The target was a stage 0 sporulation protein A homolog from Bacillota, possibly just one domain of the full protein. The site lay in the C-terminal part of the sequence, across helices, a strand and nearby loops, and the binder was an antibody Fv.

Target sequence: MNSEKKSQLKKILVVDDEDIIRDLMGEILTLLGYEPILCGSPVDSIQLYLERHDEISLIFIDMIMPEISGRQLFDEFMKIDPTKKVIVLSGYSMEHETQKLLEDGVSAFVQKPVSIKELSKIISENIG

Starting antibody: VH: EVKLEESGGGLVQPGGSMKLSCVASRFKFRFINMNWVRQSPEKGLEWVAQIRYEAQDYATHYAESVKGRFTISRDDSKSSVYLQMNNLRAEDTGIYYCTGTTGLNWGQGTLVTVSA VL: DIVMTQAAPSVPVTPGESVSISCRSSKSVLSSDGFNFLYWFLQRPGQSPQLLIYRASERDSGVPDRFSGSGSGTAFTLRISRVEAEDVGVYYCMQELEGRWTFGAGTKLELK

This is the structural model for those sequences.
């Protein structure tokens, strides 16, 4: 019997206010062998990241959320721990803002609807 | 800063062929959809072609005026986009720019002249 | 394709004046997400196009606040307050709804 479950899976933070998208991301990440940390509130995610950034290996954030934009959240996360890579999710043709974020240090962009194949590739390229 | 540099333009006879290149630097090219836009005195700025990035299967789109004659392609390892132009016509004459998805960055352009 | 119309081929202006440049589209460029996919570019003599405004009203970084865009759906306006000599050039509107770009014919801003 192998006790692989006791070894730590790499943890991936997902911040998206849309329940359906957040749950789907959680299912895909689990299937790919990661531990999802799902957060539906960008404000709450700032506190979560303050407390748990050391254990988080990769971050996905949605570009459009209530109260705090993906740009604002990226900036807050970089103030807390700039060593973690951030990938942006968007359902929009937000190509101008996407290019600016990529220039400012976001690691990758994924347009919704996401695929398992695309997520697997992006995660493997960015997870430390 | 982001830089785009077009090359490969010149003089060509009607019916001829030419391939344009555009090299990008200081940008995460592999995530950006790329366009060719041309400019002539008669038509001003005219979008020509787009190639999407890898996650969108490098899908291509063309202006009706160039379908079947022009082929856009890219090589992400070289941060380059290309435009193969066949069966060229006088109305294809113009300055050809490459630009990213948003038009935020443009190269200096390369002149294509189609004349007998 | 969506046709973009700039009715004025040129607009004469005295430095310090304010001017407006109009653009109309044959179909709405408002996306289902509520964004107008409408852009304004300036091409100064001998230069490549430069983005000024995206999403009808958002200035690109570094663009002076005397440039402002407005409008929605099918009718759009670029306003330039206190025109300066460096503002001379051709202004193009462009739409990107559905991924296919179309440009207006351009409006040349000329000093009187």
């Amino acid at each position: 019997m192998n006790s692989e479950k006791k070894s730590q899976l790499k943890k991936i933070l997902v911040v998206d206010d849309e329940d359906i998208i957040r749950d789907l991301m959680g299912e895909i990440l689990t299937l790919l062998g990661y531990e999802p940390i799902l957060c539906g509130s960008p404000v709450d995610s700032i506190q979560l990241y303050l407390e748990r950034h050391d254990e988080i290996s990769l971050i996905f954030i949605d570009m459009i959320m209530p109260e705090i934009s993906g740009r604002q959240l990226f900036d807050e996360f970089m103030k807390i721990d700039p060593t973690k890579k951030v990938i942006v999710l968007s359902g929009y043709s937000m190509e101008h803002e996407t290019q600016k974020l990529l220039e400012d240090g976001v690691s990758a962009f994924v347009q919704k609807p996401v695929s398992i194949k695309e997520l697997s590739k992006i995660i493997s390229e960015n997870i430390g | 800063e982001v830089k785009l540099e077009e090359s490969g333009g010149g003089l060509v006879q009607p019916g001829g062929s030419m391939k344009l290149s555009c090299v990008a630097s200081r940008f995460k090219f592999r995530f950006i959809n790329m366009n060719w836009v041309r400019q002539s005195p008669e038509k001003g700025l005219e979008w020509v072609a787009q190639i999407r990035y890898e996650a969108q299967d490098y899908a291509t789109h063309y202006a009706e005026s160039v379908k079947g004659r022009f082929t856009i392609s890219r090589d992400d390892s070289k941060s380059s986009v290309y435009l193969q132009m066949n069966n060229l016509r006088a109305e294809d004459t113009g300055i050809y720019y490459c630009t990213g998805t948003t038009g935020l960055n443009w190269g200096q352009g390369t002149l294509v002249t189609v004349s007998a | 394709d969506i046709v973009m119309t700039q009715a004025a081929p040129s607009v004469p202006v005295t430095p310090g004046e304010s001017v407006s440049i109009s653009c109309r589209s044959s179909k709405s460029v408002l996306s289902s997400d509520g964004f107008n996919f409408l852009y304004w570019f300036l091409q100064r003599p001998g230069q490549s196009p430069q983005l000024l405004i995206y999403r009808a009203s958002e200035r690109d970084s570094g663009v002076p606040d005397r440039f402002s865009g407005s409008g929605s759906g099918t009718a759009f306006t670029l306003r330039i307050s206190r025109v300066e000599a460096e503002d001379v050039g051709v202004y193009y509107c462009m739409q990107e709804l559905e991924g296919r770009w179309t440009f207006g014919a351009g409006t040349k801003l000329e000093l009187k």

All structures and changes in binding described here were computed, and none was measured. Residues are numbered sequentially along each chain rather than by an antibody scheme. Each variant was built on, and compared with, the best design so far, called the baseline.

## Variant 1: heavy-chain CDR-H2 and CDR-H3

Heavy-chain Q56D/T102N was predicted to be helpful and became the baseline. Thr102 had rested against target Glu95 and His96, whereas Asn102 hydrogen-bonded to the His96 backbone. Asp56 gave up glutamine's hydrogen bond to target Gln111 and only grazed Tyr92. Elsewhere, light-chain Arg55 gained a bond to the backbone of target Ser93. The new backbone bonds were a plausible source of the gain, though the replacements were not tested separately.

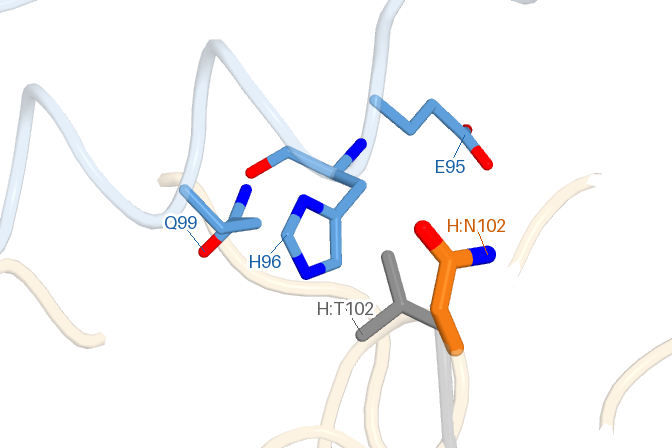
Heavy-chain T102N near target Glu95, His96 and Gln99, with the old side chain in gray, the new one in orange and target residues in blue. Throughout, dashed lines are the polar contacts of just the one model drawn; the discussion ignores those that don't recur across predictions.

## Variant 2: light-chain CDR-L1 and framework

The calculation disfavored light-chain D33N/Y54L, and the baseline stayed. Asp33 had only brushed target Ser93, while framework Tyr54 lay against target His96. Losing that aromatic contact may have mattered, but the variant could not be placed reliably on the target, so the cause remained uncertain.

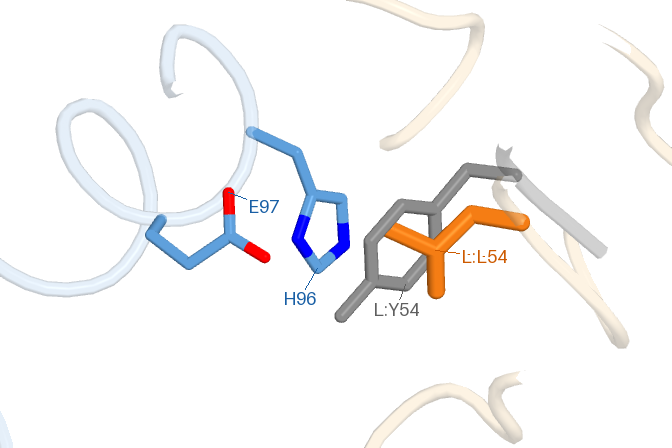
Light-chain Y54L beside target His96 and Glu97.

## Variant 3: CDR-H1, CDR-H3 and CDR-L2

Heavy-chain F31G/N102Q with light-chain S61N was expected to reduce affinity sharply and was dropped. No dependable model of the complex emerged. Phe31 had covered a hydrophobic patch of target Leu102, Ala108, Phe109 and Ile122, which glycine has no side chain to fill. The other replacements also put hydrogen bonds at risk, from Asn102 to the target His96 backbone and from Ser61 to target Lys100.

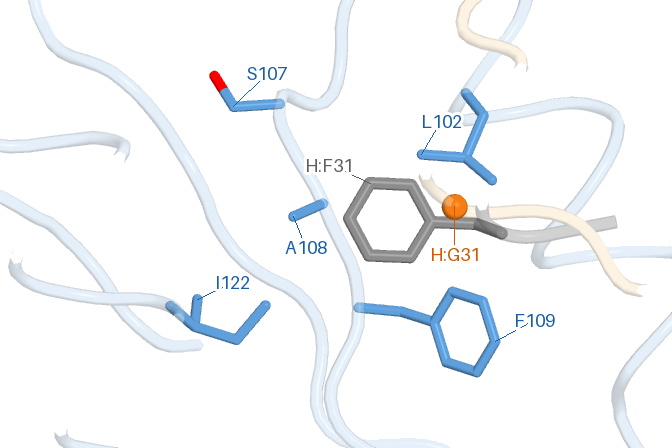
Heavy-chain F31G with target Leu102, Ser107, Ala108, Phe109 and Ile122.

## Variant 4: CDR-H3 and CDR-L1

Heavy-chain T101N with light-chain F37M was favored by the calculation and carried forward. Asn101 kept threonine's contact with target Glu95 but not with Gln99, and Met37 sat against target Ser93 as phenylalanine had. The gains appeared nearby: heavy-chain Leu104 and Asn105 engaged target Gln99, and light-chain Ser31 hydrogen-bonded to Ser93. The pair may have worked by letting its neighbors settle.

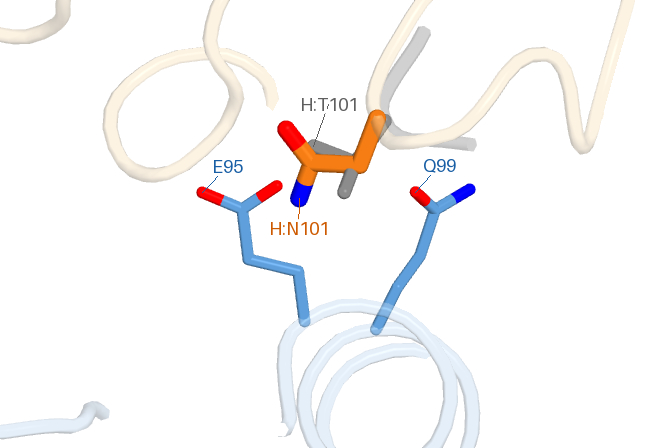
Heavy-chain T101N next to target Glu95 and Gln99.

## Variant 5: light-chain CDR-L1 and CDR-L2

Light-chain S31N/E58N was expected to enhance affinity, and both replacements joined the baseline. Asn31 hydrogen-bonded to target Ser93 just as serine had, position 58 had no lasting target contact either way, and light-chain Met37 lost touch with Ser93. The contacts did not explain the improvement.

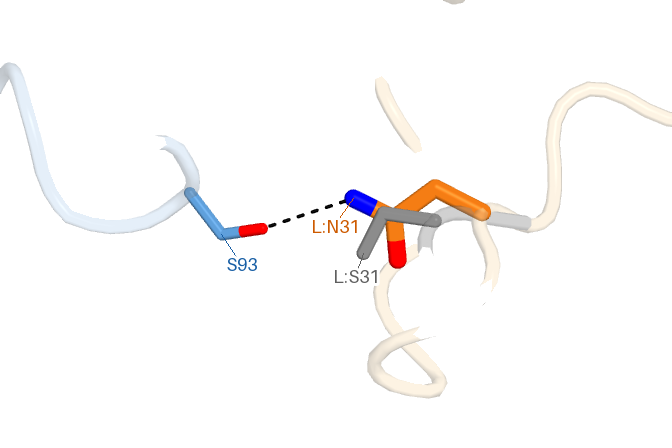
Light-chain S31N beside target Ser93.

## Variant 6: light-chain CDR-L2 and CDR-L3

Light-chain R55G/G99D was predicted to be very harmful and was discarded. Arg55 had both hydrogen-bonded to the target Ser93 backbone and formed a salt bridge with Glu97, and glycine did neither. Asp99 added a bond to target Tyr92, and others appeared elsewhere, but they apparently could not replace a long, positive side chain at this acidic spot.

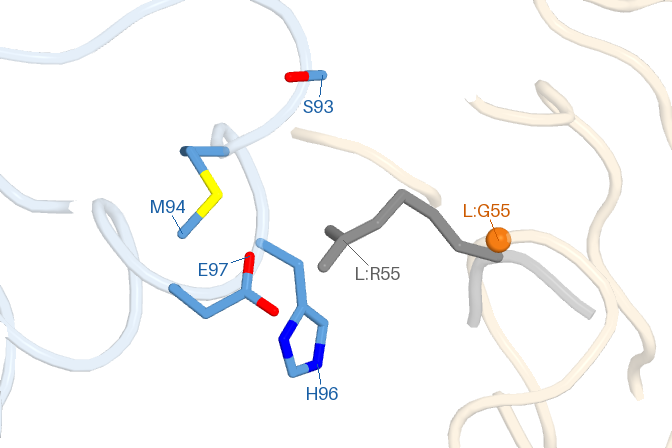
Light-chain R55G with target Ser93, Met94, His96 and Glu97.

## Variant 7: CDR-H3 and CDR-L1

The calculation strongly disfavored heavy-chain N102D with light-chain F35L, so neither was kept. Asp102 retained the bond to the target His96 backbone but brought a negative charge close to Glu95. Leu35 barely reached target Ser93, where phenylalanine had covered both Ser93 and Met94, and light-chain Arg55 lost its backbone bond. Repulsion and poorer packing could each have contributed.

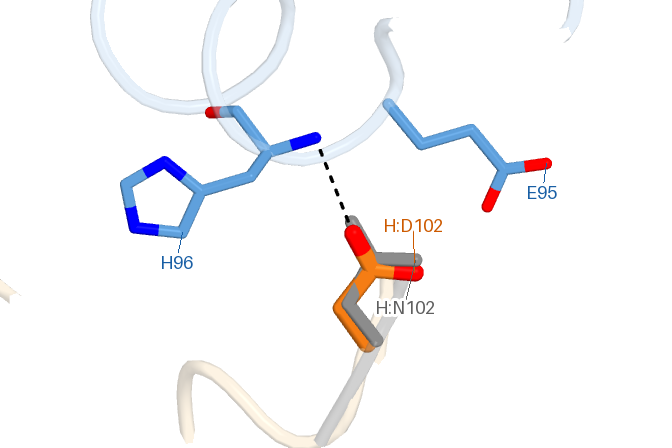
Heavy-chain N102D near target Glu95 and His96.

## Variant 8: CDR-H2 and CDR-L2

A large loss of affinity was predicted for heavy-chain E54K with light-chain D60S, leaving the baseline unchanged. Asp60 had held target His96 by a hydrogen bond and Lys100 by a salt bridge, while Glu54 lightly touched target Lys121. Both replacements removed an acid facing a lysine, and one reversed the charge. That suggested an electrostatic penalty, although there was no trustworthy structure to check.

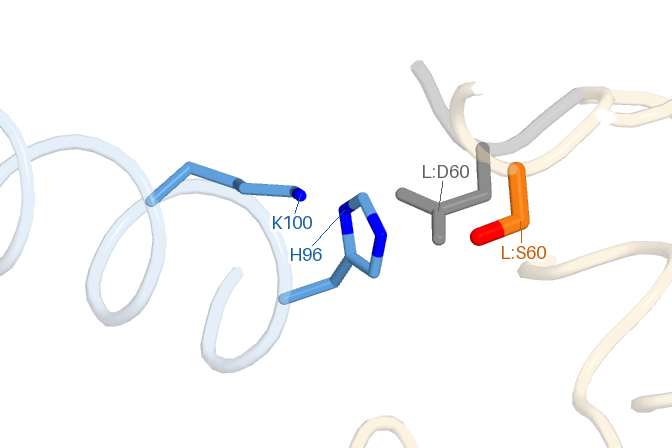
Light-chain D60S beside target His96 and Lys100.

## Variant 9: CDR-H1 and CDR-L1

Heavy-chain I32L/N33Q with light-chain F35Y was predicted to be helpful and formed the new baseline. The local changes were modest: Leu32 touched target Gln99 less than isoleucine had, Gln33 kept the hydrogen bond to target Glu95, and Tyr35 preserved the packing on target Ser93 and Met94.

Around them, heavy-chain Phe27 reached target Leu102, heavy-chain Lys28 bonded to the target Ser107 backbone, and heavy-chain Tyr53 bonded to Glu95, although heavy-chain Phe31 left target Ile122. The benefit may have come from this wider adjustment.

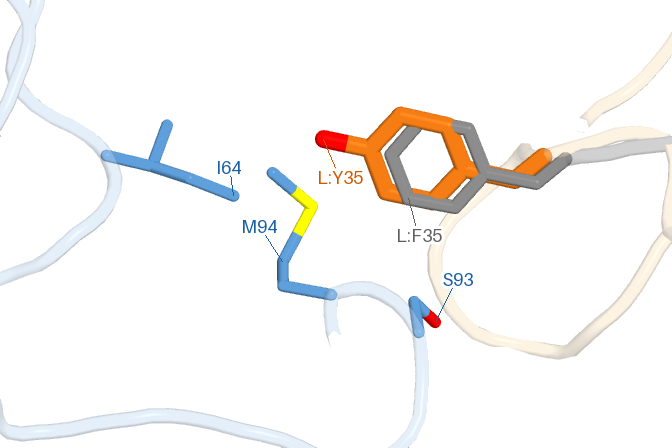
Light-chain F35Y with target Ile64, Ser93 and Met94.

## Variant 10: heavy-chain CDR-H1 and CDR-H3

Heavy-chain F27Y/F31L/L104Q was strongly disfavored by the calculation and set aside. Phe27 had lain along target Gln99, Leu102 and Glu103, Phe31 on Leu102, Ala108 and Phe109, and Leu104 across His96, Gln99 and Lys100. Making these nonpolar side chains smaller or more polar probably weakened the packing, but the variant's position on the target was too uncertain to say where.

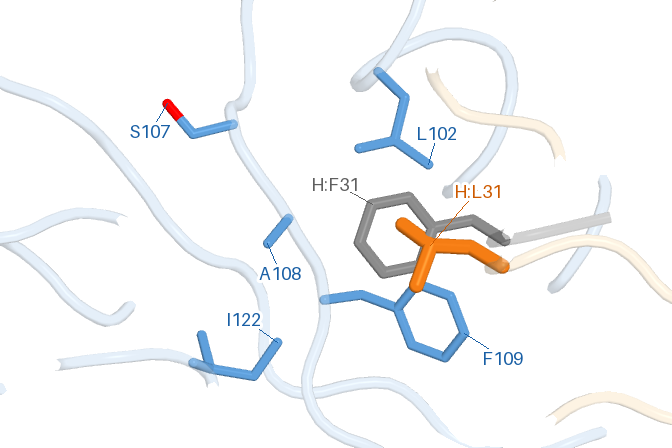
Heavy-chain F31L, with the variant laid onto the earlier design's pose, near target Leu102, Ser107, Ala108, Phe109 and Ile122.

## Variant 11: light-chain CDR-L1 and CDR-L2

Light-chain Y35R/S61R was expected to reduce affinity and was not adopted. Arg35 moved to target Tyr92, leaving the Ser93 and Met94 surface that tyrosine had covered. Arg61 traded serine's hydrogen bond to target Lys100 for packing there and a salt bridge with Asp104, but came near the like charge of target Arg71. Heavy-chain Gln33, Arg52 and Tyr53 also lost their polar links to target Glu95, which may have outweighed the new bridge.

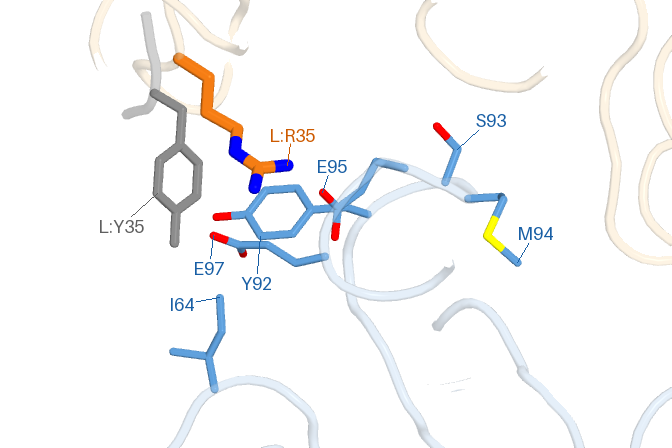
Light-chain Y35R with target Ile64, Tyr92, Ser93, Met94, Glu95 and Glu97.

## Variant 12: heavy-chain CDR-H2

Heavy-chain E54W/D56F was predicted to be very harmful, and the baseline stood. In that baseline, Glu54 formed a salt bridge with target Lys121, and Asp56 hydrogen-bonded to target Tyr92 and Gln111. Trp54 instead packed against target Glu118, Lys121 and Ile122, and Phe56 against Gln111. Heavy-chain Arg52 and Tyr53 again lost their bonds to target Glu95. Aromatic bulk seemed a poor substitute for polar pairing here.

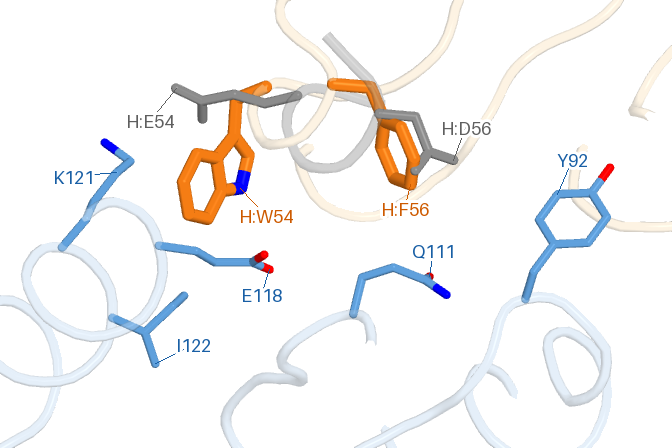
Heavy-chain E54W/D56F with target Tyr92, Gln111, Glu118, Lys121 and Ile122.

## Variant 13: light-chain framework and CDR-L2

Light-chain Y54I/S61Q was predicted to be harmless but offered no clear gain, so it was not kept. Ile54 still packed against target His96, while Gln61 lost serine's hydrogen bond and only skimmed target Lys100. Neither the ring nor that bond appeared essential, which made it harder to blame the loss of the ring alone for variant 2.

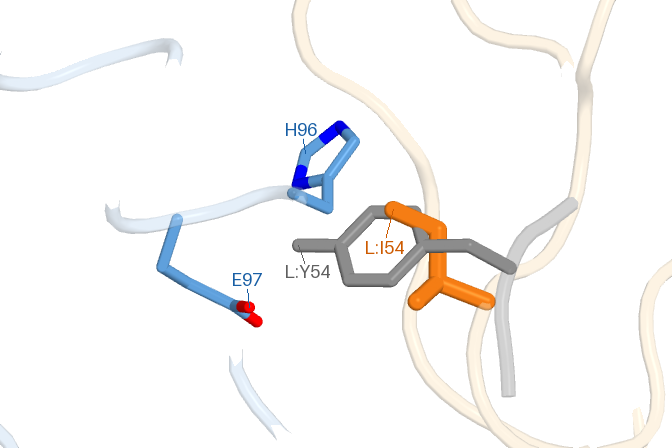
Light-chain Y54I beside target His96 and Glu97.

## Variant 14: CDR-H2 and CDR-L1

The calculation was indifferent to heavy-chain A55S with light-chain N31S, and the baseline was retained. Ser55 hydrogen-bonded to target Glu118 and the Gln111 backbone, where alanine had hardly touched. The restored Ser31 bonded to target Ser93 as asparagine had. Extra hydrogen bonds brought no net benefit, perhaps because they only replaced bonds to water.

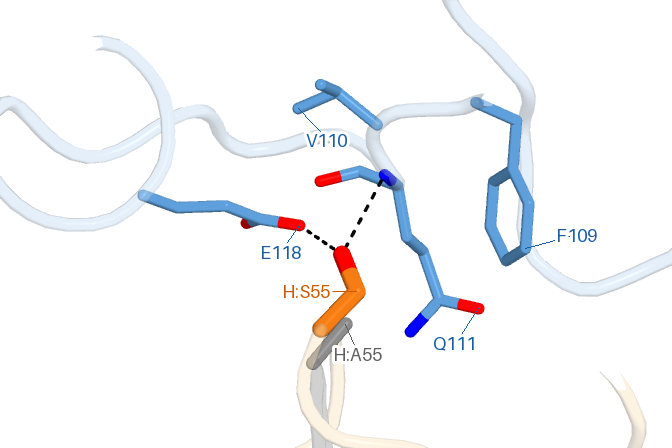
Heavy-chain A55S with target Phe109, Val110, Gln111 and Glu118.

## Variant 15: heavy-chain CDR-H2 and CDR-H3

Heavy-chain R52N/N101M was expected to reduce affinity greatly and was dropped. Arg52 had packed against target Tyr92 and formed a salt bridge with Glu95, but the shorter, neutral asparagine made no lasting contact. Met101 touched target Glu95 and Gln99 without the hydrogen bond that Asn101 had by then formed to Gln99. Heavy-chain Gln33 and Tyr53 also released Glu95, so the loss of this polar network was a likely cause.

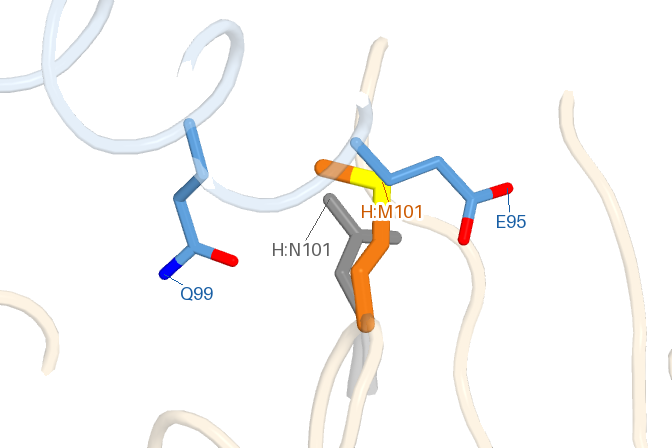
Heavy-chain N101M next to target Glu95 and Gln99.

## Variant 16: CDR-H1, CDR-H3 and light-chain framework

Heavy-chain L32W/L104N with light-chain Y54S was heavily disfavored by the calculation and was not carried forward. Asn104 only grazed target His96 and Gln99, where leucine had packed across them and Lys100, and Ser54 withdrew most of tyrosine's contact with His96. Trp32 gained packing on target Gln99 and Glu103, but heavy-chain Phe27 lost its hold on that helix, possibly crowded out by the larger ring.

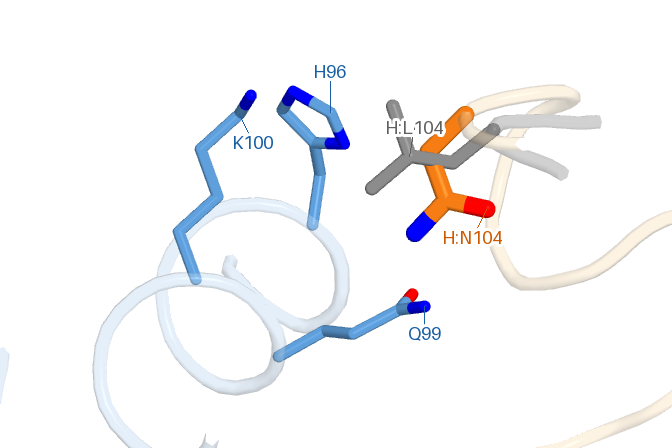
Heavy-chain L104N with target His96, Gln99 and Lys100.

## Variant 17: CDR-H2 and CDR-L1

Heavy-chain A55P/D56S with light-chain N31D was predicted to be harmful and was left out. Pro55, like alanine, hardly touched the target. Ser56 kept aspartate's hydrogen bond to target Gln111 but lost Tyr92, and Asp31 lacked asparagine's bond to target Ser93. Those losses may have outweighed the contacts gained elsewhere.

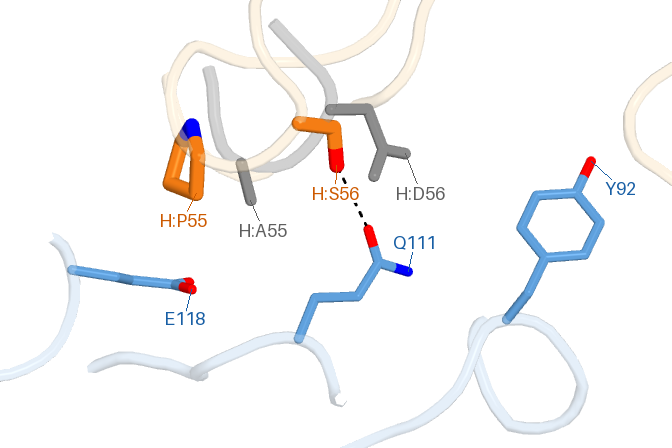
Heavy-chain A55P/D56S with target Tyr92, Gln111 and Glu118.

## The final design

The best design overall was variant 9, carrying heavy-chain I32L/N33Q/Q56D/T101N/T102N and light-chain S31N/F35Y/F37M/E58N. It was predicted to bind far better than the starting antibody, with a confidently modelled interface.

Final antibody: VH: EVKLEESGGGLVQPGGSMKLSCVASRFKFRFLQMNWVRQSPEKGLEWVAQIRYEADDYATHYAESVKGRFTISRDDSKSSVYLQMNNLRAEDTGIYYCTGNNGLNWGQGTLVTVSA VL: DIVMTQAAPSVPVTPGESVSISCRSSKSVLNSDGYNMLYWFLQRPGQSPQLLIYRASNRDSGVPDRFSGSGSGTAFTLRISRVEAEDVGVYYCMQELEGRWTFGAGTKLELK

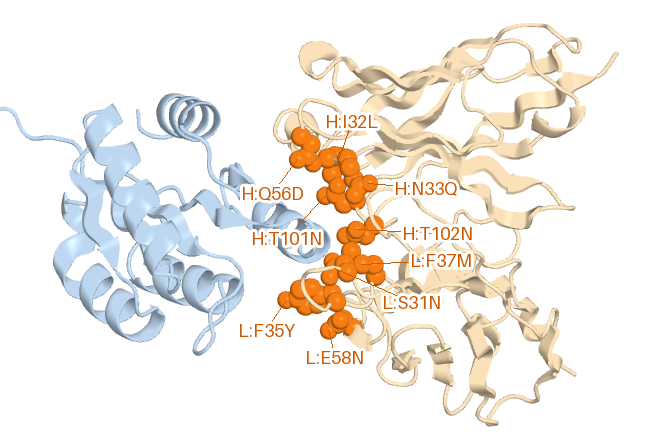
The whole final complex, with the target in pale blue, the binder in pale orange and the side chains that differ from the start as orange spheres.

## What this target wants

Because every variant combined replacements, the preferences at single positions remain inferences. The predictions favored nonpolar packing from heavy-chain Phe27 and Phe31 around target Leu102, and from heavy-chain Leu104 across target His96, Gln99 and Lys100. They also favored an aromatic ring at light-chain 35 over target Ser93 and Met94. Light-chain 54 accepted tyrosine or isoleucine against target His96.

Around that packing, the calculation preferred matched charges: heavy-chain Arg52 with target Glu95, light-chain Arg55 with target Glu97, light-chain Asp60 with target Lys100, and heavy-chain Glu54 with target Lys121. Polar partners completed the interface, with heavy-chain Gln33 and Tyr53 at target Glu95, heavy-chain Asn101 and Asn102 along the adjoining helix, and heavy-chain Asp56 at target Tyr92 and Gln111.

The predictions argued against shrinking the nonpolar anchors or making them polar, bringing another acid near target Glu95, and trading salt bridges for bulk. New contacts counted for little when they came at the expense of the established ones.